Redesigning a nanobody against a lipase helper protein

The nanobody covered a largely helical surface of the lipase helper protein from Limnohabitans sp. 2KL-1, where nonpolar side chains lay among acidic and basic ones. The target sequence may represent a single domain.

Target: MSALQANLPAQVKAELDAPRQVLLLQHKVEQLREQGASDDEIYRLRAQTVNPEAAARLAELDREEAAWKNRIAQYQVARQQILQSGDSAAQQQAALQQLQMRQFSAQERPRLTAYEGP

Starting nanobody: QVQLQESGGGLVQAGGSLRLSCKASGIPPGRRINTWYRQAPGKERELVALILLEDLPATVDSVKGRFTISRDNVQNTVYLEMNNLKPEDTAVYYCNAFSLFSGDEYWGQGTQVTVSS

Predicted starting complex, target first:
């Protein structure tokens, strides 16, 4: 630690430690979620640690990821029903393609392979 | 299946520059913290830089002003631009992605950066 850093304004010192604070924040958020903390509690922690604008953006991303998880769960159920039908492989493939086109955009569909494993 | 692949490492003379890339494939949509770590022989792996929300980068003190992290969401790639390289920057550099929602963590296999004097 140089003497130059010791004379910096407090906001510059906080900036110098920012990467570790961000990782620590996310670890705390995970612990709070496991303990049943509300979305508002998580928002307040993030707003205090980073800033309100970033906390709002992170809350929106949390909601988007939760929605995606739900859409994937629905897709996985529907996919299994198609695969467990008595239909031919060609009929199953056509039904899977129809399902994917109906429920996902063209940009989203390539990502579905990550959820099609055993 | 999520995979991270680093590239852009190599041998460079002191004062030189390199840009590392970390391409993600098979990653579900959603935001993540993207981080670069490095590990020199006989040392513990250490944090170098991270980027939150594609526009909130942060670097550790030892590389501040020399390294820049950025993210291209279209290419699903994270970059570490390294300027004014020093021999002490010699290490294997690892990219990491940490899911903001699920807490899942993903690592690349690393890319060697060697800075000669």
């Amino acid at each position: 630690m140089s003497a130059l850093q010791a004379n910096l304004p407090a906001q510059v010192k906080a900036e110098l430690d920012a990467p570790r604070q961000v990782l620590l924040l996310q670890h705390k958020v995970e612990q709070l979620r496991e303990q049943g903390a509300s979305d508002d509690e998580i928002y307040r922690l993030r707003a205090q640690t980073v800033n309100p604008e970033a906390a709002a953006r992170l809350a929106e991303l949390d909601r988007e990821e939760a929605a995606w998880k739900n859409r994937i769960a629905q897709y996985q159920v529907a996919r299994q029903q198609i695969l467990q039908s008595g239909d031919s492989a060609a009929q199953q493939q056509a039904a899977l393609q129809q399902l994917q086109m109906r429920q996902f955009s063209a940009q989203e569909r390539p990502r579905l392979t990550a959820y099609e494993g055993p | 299946q999520v995979q991270l692949q680093e590239s852009g490492g190599g041998l460079v003379q002191a004062g030189g520059s390199l840009r590392l890339s970390c391409k993600a494939s098979g990653i579900p949509p959603g935001r993540r913290i993207n981080t670069w770590y490095r590990q020199a022989p006989g040392k513990e792996r250490e944090l170098v830089a991270l980027i939150l929300l594609e526009d909130l980068p942060a670097t550790v003190d030892s590389v501040k002003g020399r390294f820049t992290i950025s993210r291209d969401n279209v290419q699903n790639t994270v970059y570490l631009e390294m300027n004014n390289l020093k021999p002490e920057d010699t290490a294997v550099y690892y990219c990491n992605a940490f899911s903001l929602f699920s807490g899942d963590e993903y690592w690349g296999q690393g890319t060697q950066v060697t800075v000669s004097s």

All structures and binding outcomes below were predictions, untested by experiment. Residues are numbered sequentially along each chain rather than by an antibody convention. Each round changed the nanobody and was judged against the incumbent, the best design up to that point.

Round 1 combined Ile27Asp, Arg31Tyr and Leu53Ser and was predicted to diminish binding greatly. The two CDR1 residues had contributed little contact, but Leu53 in CDR2 had packed against the target's Ala54, Arg57 and Leu58. The variant could not be placed reliably. Losing that packing was a plausible cause, though the changes were not separated.

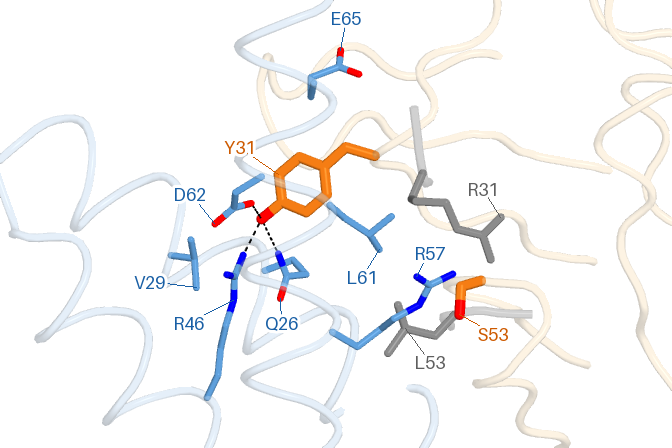
Arg31Tyr and Leu53Ser with target residues including Arg57, Leu61 and Glu65; old side chains are gray, new ones orange and target residues blue. Each close-up shows one of several predicted models, with close polar atoms joined by dashes; the text follows the consensus of the predictions, so the two can differ.

In round 2, Leu53Arg alone was predicted to be severely deleterious. Again no dependable binding orientation emerged. Arginine probably suited the site poorly, bringing a positive charge to a nonpolar patch beside the target's Arg57.

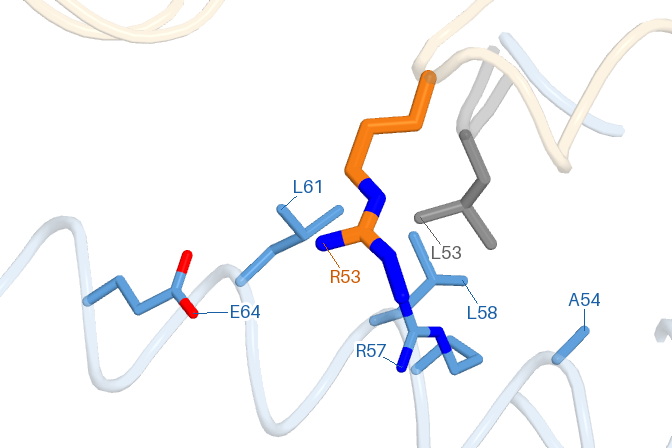
Leu53Arg with target Ala54, Arg57 and Leu58.

Pro28Arg, Arg31Asn and Gly103Arg, in round 3, were predicted to be neutral together. All three sites had only grazed the target. Arg103 in CDR3 now packed against target Glu30, but Arg28 approached the like-charged target Arg111, and Asn31 remained peripheral. Gains and costs may have cancelled, and the starting design remained the incumbent.

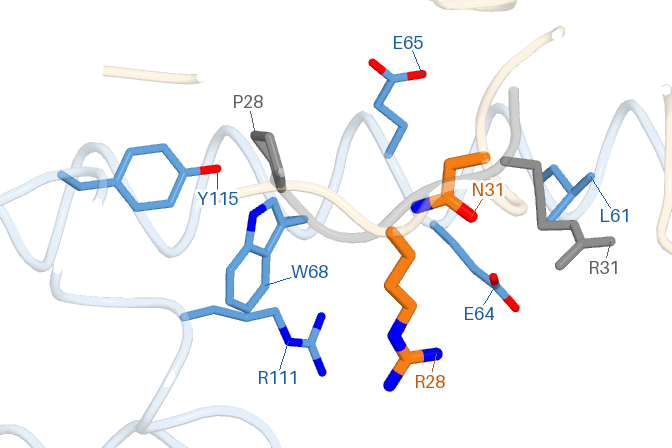
Arg31Asn and Pro28Arg with target Glu65, Trp68, Arg111 and Tyr115.

Round 4 introduced Gly30Ser, Arg31Tyr and Ser102Thr, which outperformed the incumbent in silico. Ser30 and Thr102 only brushed the target around Glu65, and Tyr31 made no lasting contact. The neighboring Arg32, however, gained packing against target Leu58 and Leu61 and a salt bridge to Asp62, suggesting a rearrangement of CDR1. No single change could be credited, and all three were carried forward.

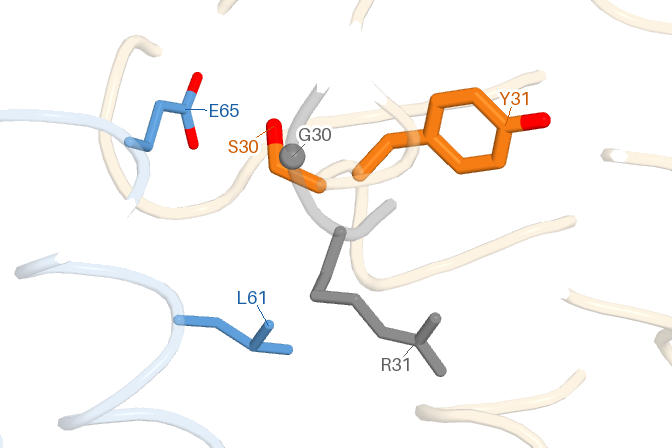
Arg31Tyr and Gly30Ser with target Leu61 and Glu65.

Phe98Arg, in round 5, was predicted to boost binding. This CDR3 position exchanged packing against target Gln26 for a salt bridge to Glu30, so a complementary charge apparently served this polar patch better than a ring. The nanobody's Arg32 lost its new contacts, while Tyr31 and Leu100 settled against target Leu61. The variant became the incumbent.

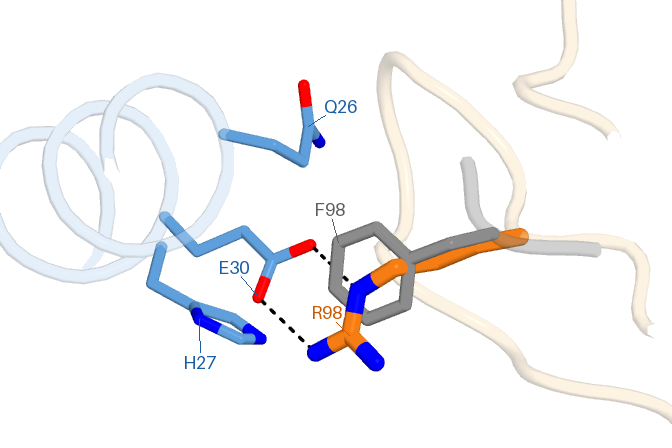
Phe98Arg with target Gln26, His27 and Glu30.

With Leu50Ile, Asp55Val and Gly103Ser, the round 6 variant was far less likely to bind, by the model. Leu50 had rested on target Pro19, Val22 and Leu23, Asp55 had formed a salt bridge with Arg57, and Gly103 had scarcely reached Glu30. No credible complex was obtained. Either CDR2 change could have been responsible, one by reshaping a nonpolar contact, the other by removing a charge pair.

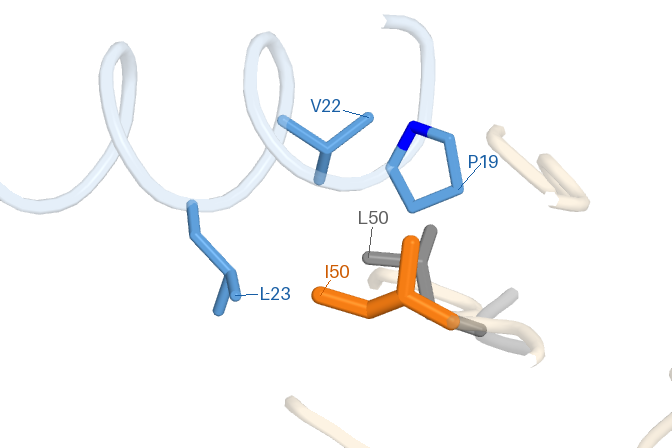
Leu50Ile with target Pro19, Val22 and Leu23.

Round 7 tested Leu53Asp, Ala58Val and Thr102Val, a set expected to hurt binding badly. Asp53 formed a salt bridge with target Arg57 and touched Leu61, but gave up the packing on Ala54 and Leu58. Val58 kept alanine's partners, whereas Val102, lacking a hydroxyl, lost threonine's hydrogen bonding to target Glu65. The new charge pair evidently could not offset the combined costs.

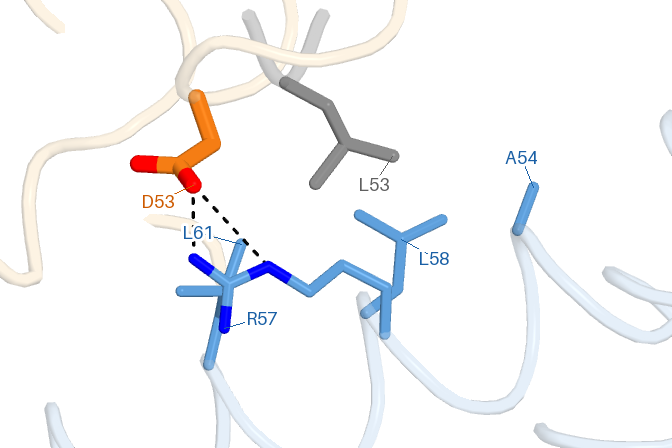
Leu53Asp with target Ala54, Arg57, Leu58 and Leu61.

Ile33Lys, the only change in round 8, underperformed by a wide margin in silico. Lysine packed against target Gln26 as isoleucine had, but the nanobody's Tyr31 and Leu100 both lost contact with target Leu61. A long, charged side chain at this CDR1 position may have disturbed the surrounding nonpolar packing.

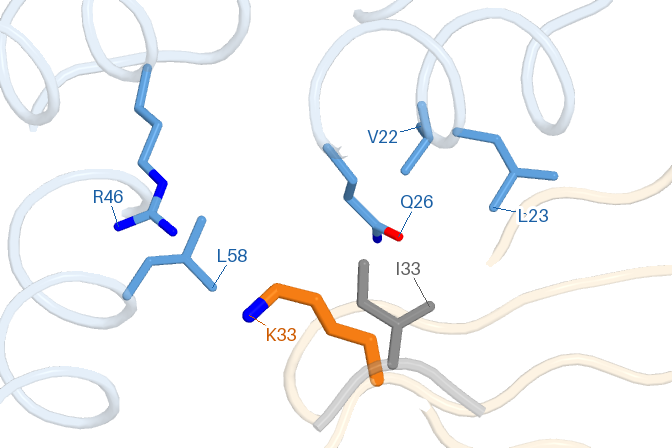
Ile33Lys with target Val22, Leu23, Gln26 and Arg46.

In round 9, Tyr31Arg, Ser99Arg and Thr102Ser left predicted binding essentially unchanged. Tyr31 had lain against target Leu61, Glu64, Glu65 and Trp68. Arginine traded much of that packing for a salt bridge to Glu65, while nearing the positive Arg111. Position 99 stayed marginal, and Ser102 lost threonine's contacts with Glu65 and Lys69. The salt bridge perhaps balanced these losses, and the incumbent was retained.

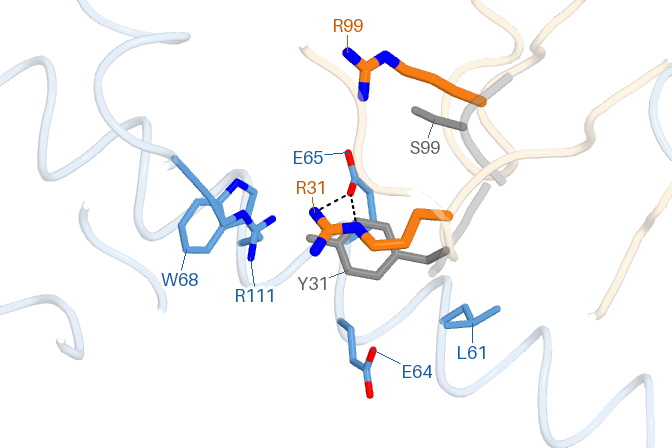
Tyr31Arg and Ser99Arg with target Leu61, Glu65, Trp68 and Arg111.

Round 10 brought Pro28Thr, Leu53Phe and Gly103Glu and was predicted to diminish binding. Thr28 made no stable contact, Phe53 packed on target Leu61 in place of Ala54, and Glu103 lay near the similarly charged target Glu30. The nanobody shifted, and its Arg98 lost the salt bridge to Glu30. Ring bulk, repulsion or both might have been responsible.

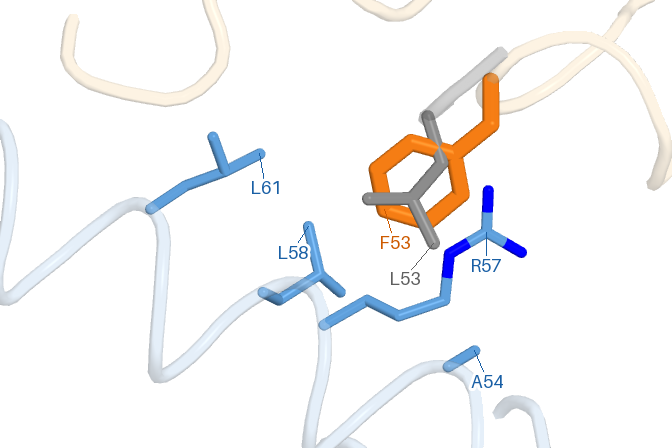
Leu53Phe with target Ala54, Arg57, Leu58 and Leu61.

Ala58Val, tested by itself in round 11, was predicted to be deleterious. Valine kept the CDR2 contacts with target Ala18 and Pro19 and added Leu16, while hydrogen bonding to target Glu65 passed from Thr102 to Ser99. The extra contact brought no benefit, perhaps because a larger side chain altered how the nanobody sat.

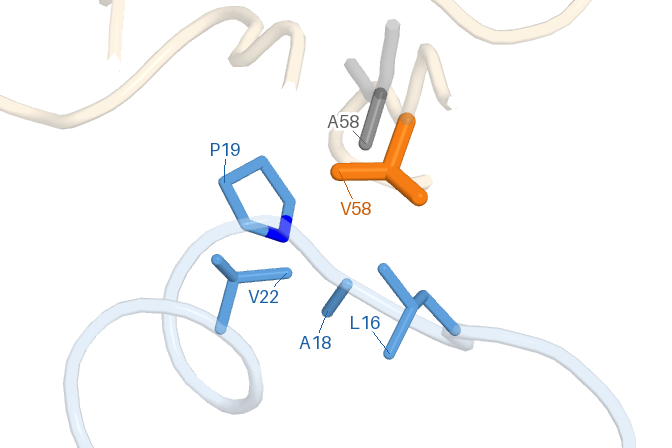
Ala58Val with target Leu16, Ala18 and Pro19.

Round 12 made the change Leu50Phe, which was expected to hurt binding severely. Phenylalanine touched the same target residues, Pro19, Val22 and Leu23, but the nanobody's Tyr31 lost its packing on Leu61. The local contacts did not explain so large an effect, although a rigid ring may have fitted less well than leucine.

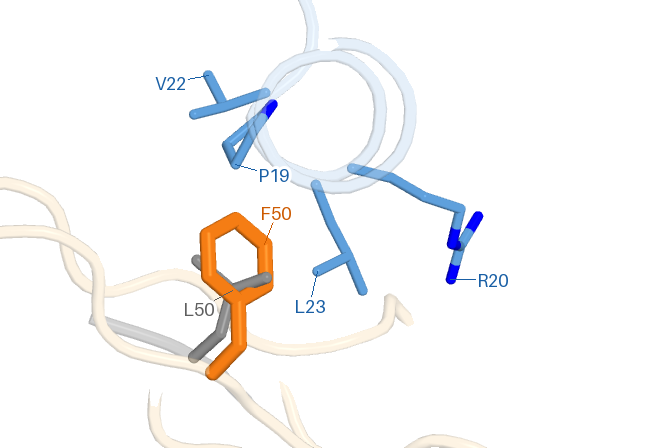
Leu50Phe with target Pro19, Val22 and Leu23.

Ala58Trp underperformed in silico in round 13. Tryptophan added target Val22 to alanine's partners, but the nanobody's Phe101 and Thr102 lost backbone hydrogen bonds to target Glu65 as other contacts rearranged. Together with the valine result, this suggested that position 58 was best kept small.

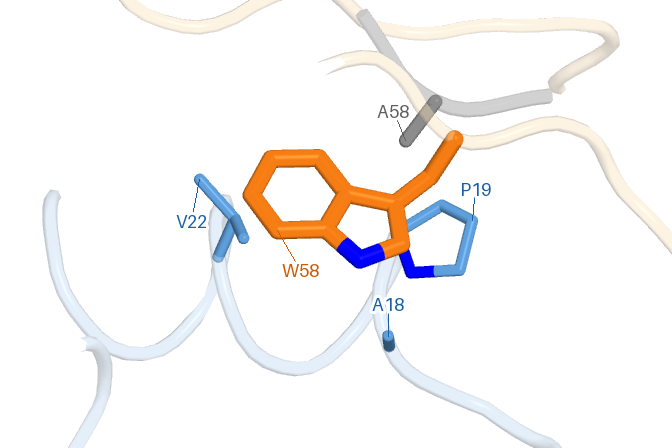
Ala58Trp with target Ala18, Pro19 and Val22.

In round 14, Arg32Phe was predicted to be beneficial. Neither residue made sustained contact with the target, so the effect was presumably indirect, perhaps through the shape of CDR1. The nanobody's Ile27 gained packing on target Trp68, and Ser99 formed hydrogen bonds to Gln26 and Glu65 as Thr102 lost its own to Glu65. This variant became the incumbent.

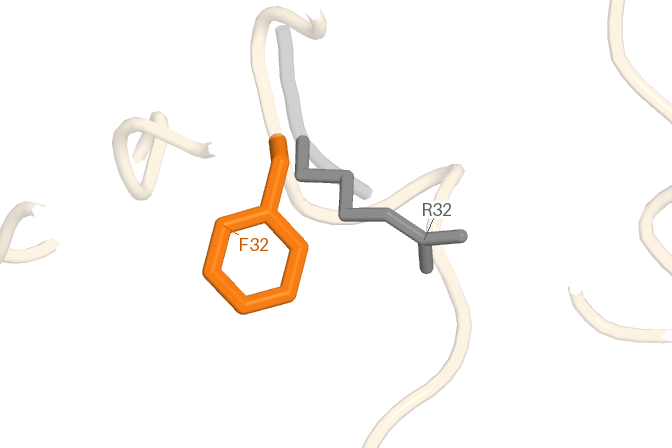
Arg32Phe, with no target residue close enough to be drawn.

Leu100Arg, in round 15, made the nanobody less likely to bind, by the model. The CDR3 backbone kept its hydrogen bonds to target Gln26 and Arg33, and the side chain still touched Leu58. However, it lost Leu61 and brought a positive charge near target Arg46, both probable costs.

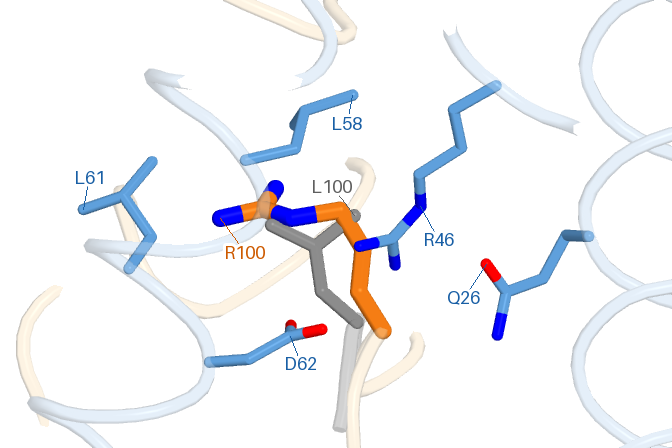
Leu100Arg with target Gln26, Arg46, Leu58 and Leu61.

Round 16 combined Tyr31Arg, Arg98Ile and Ser99Arg and was predicted to be strongly deleterious. The changes replaced Tyr31 with its broad packing, Ser99 with its hydrogen bonds, and Arg98, which had bonded to target His27 and Glu30. No reliable complex resulted. Because the other two changes had been tolerated in round 9, Arg98Ile was the likeliest cause, although the background differed.

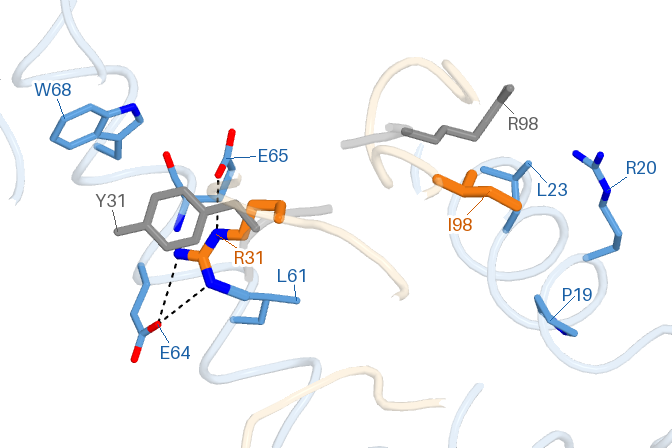
Tyr31Arg and Arg98Ile with target residues including Leu23, Leu61, Glu65 and Trp68.

The best design was therefore that of round 14, carrying Gly30Ser, Arg31Tyr, Arg32Phe, Phe98Arg and Ser102Thr. It far outperformed the starting nanobody in silico, and its interface was predicted with confidence.

Final nanobody: QVQLQESGGGLVQAGGSLRLSCKASGIPPSYFINTWYRQAPGKERELVALILLEDLPATVDSVKGRFTISRDNVQNTVYLEMNNLKPEDTAVYYCNARSLFTGDEYWGQGTQVTVSS

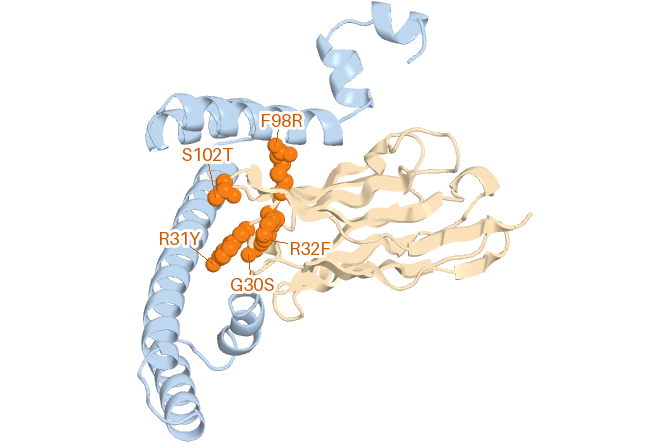
The final complex, with the target pale blue, the nanobody pale orange and side chains that differ from the start as orange spheres.

Overall, the predictions favored aliphatic residues over the target's nonpolar patches: Leu50 on Pro19, Val22 and Leu23, Leu53 on Ala54 and Leu58, and Leu100 on Leu58 and Leu61. They also favored Ile33 beside target Gln26, a small Ala58 against Ala18 and Pro19, and phenylalanine over arginine at position 32. Among charged contacts, Arg98 opposite target Glu30 had the clearest support, while Asp55 opposite Arg57 was retained but never tested alone. The nanobody's Tyr31 and Phe101 completed the modelled interface around target Glu65. The changes to avoid were added bulk at positions 50 and 58 and positive charges at 33, 53 and 100, even where existing contacts appeared to survive.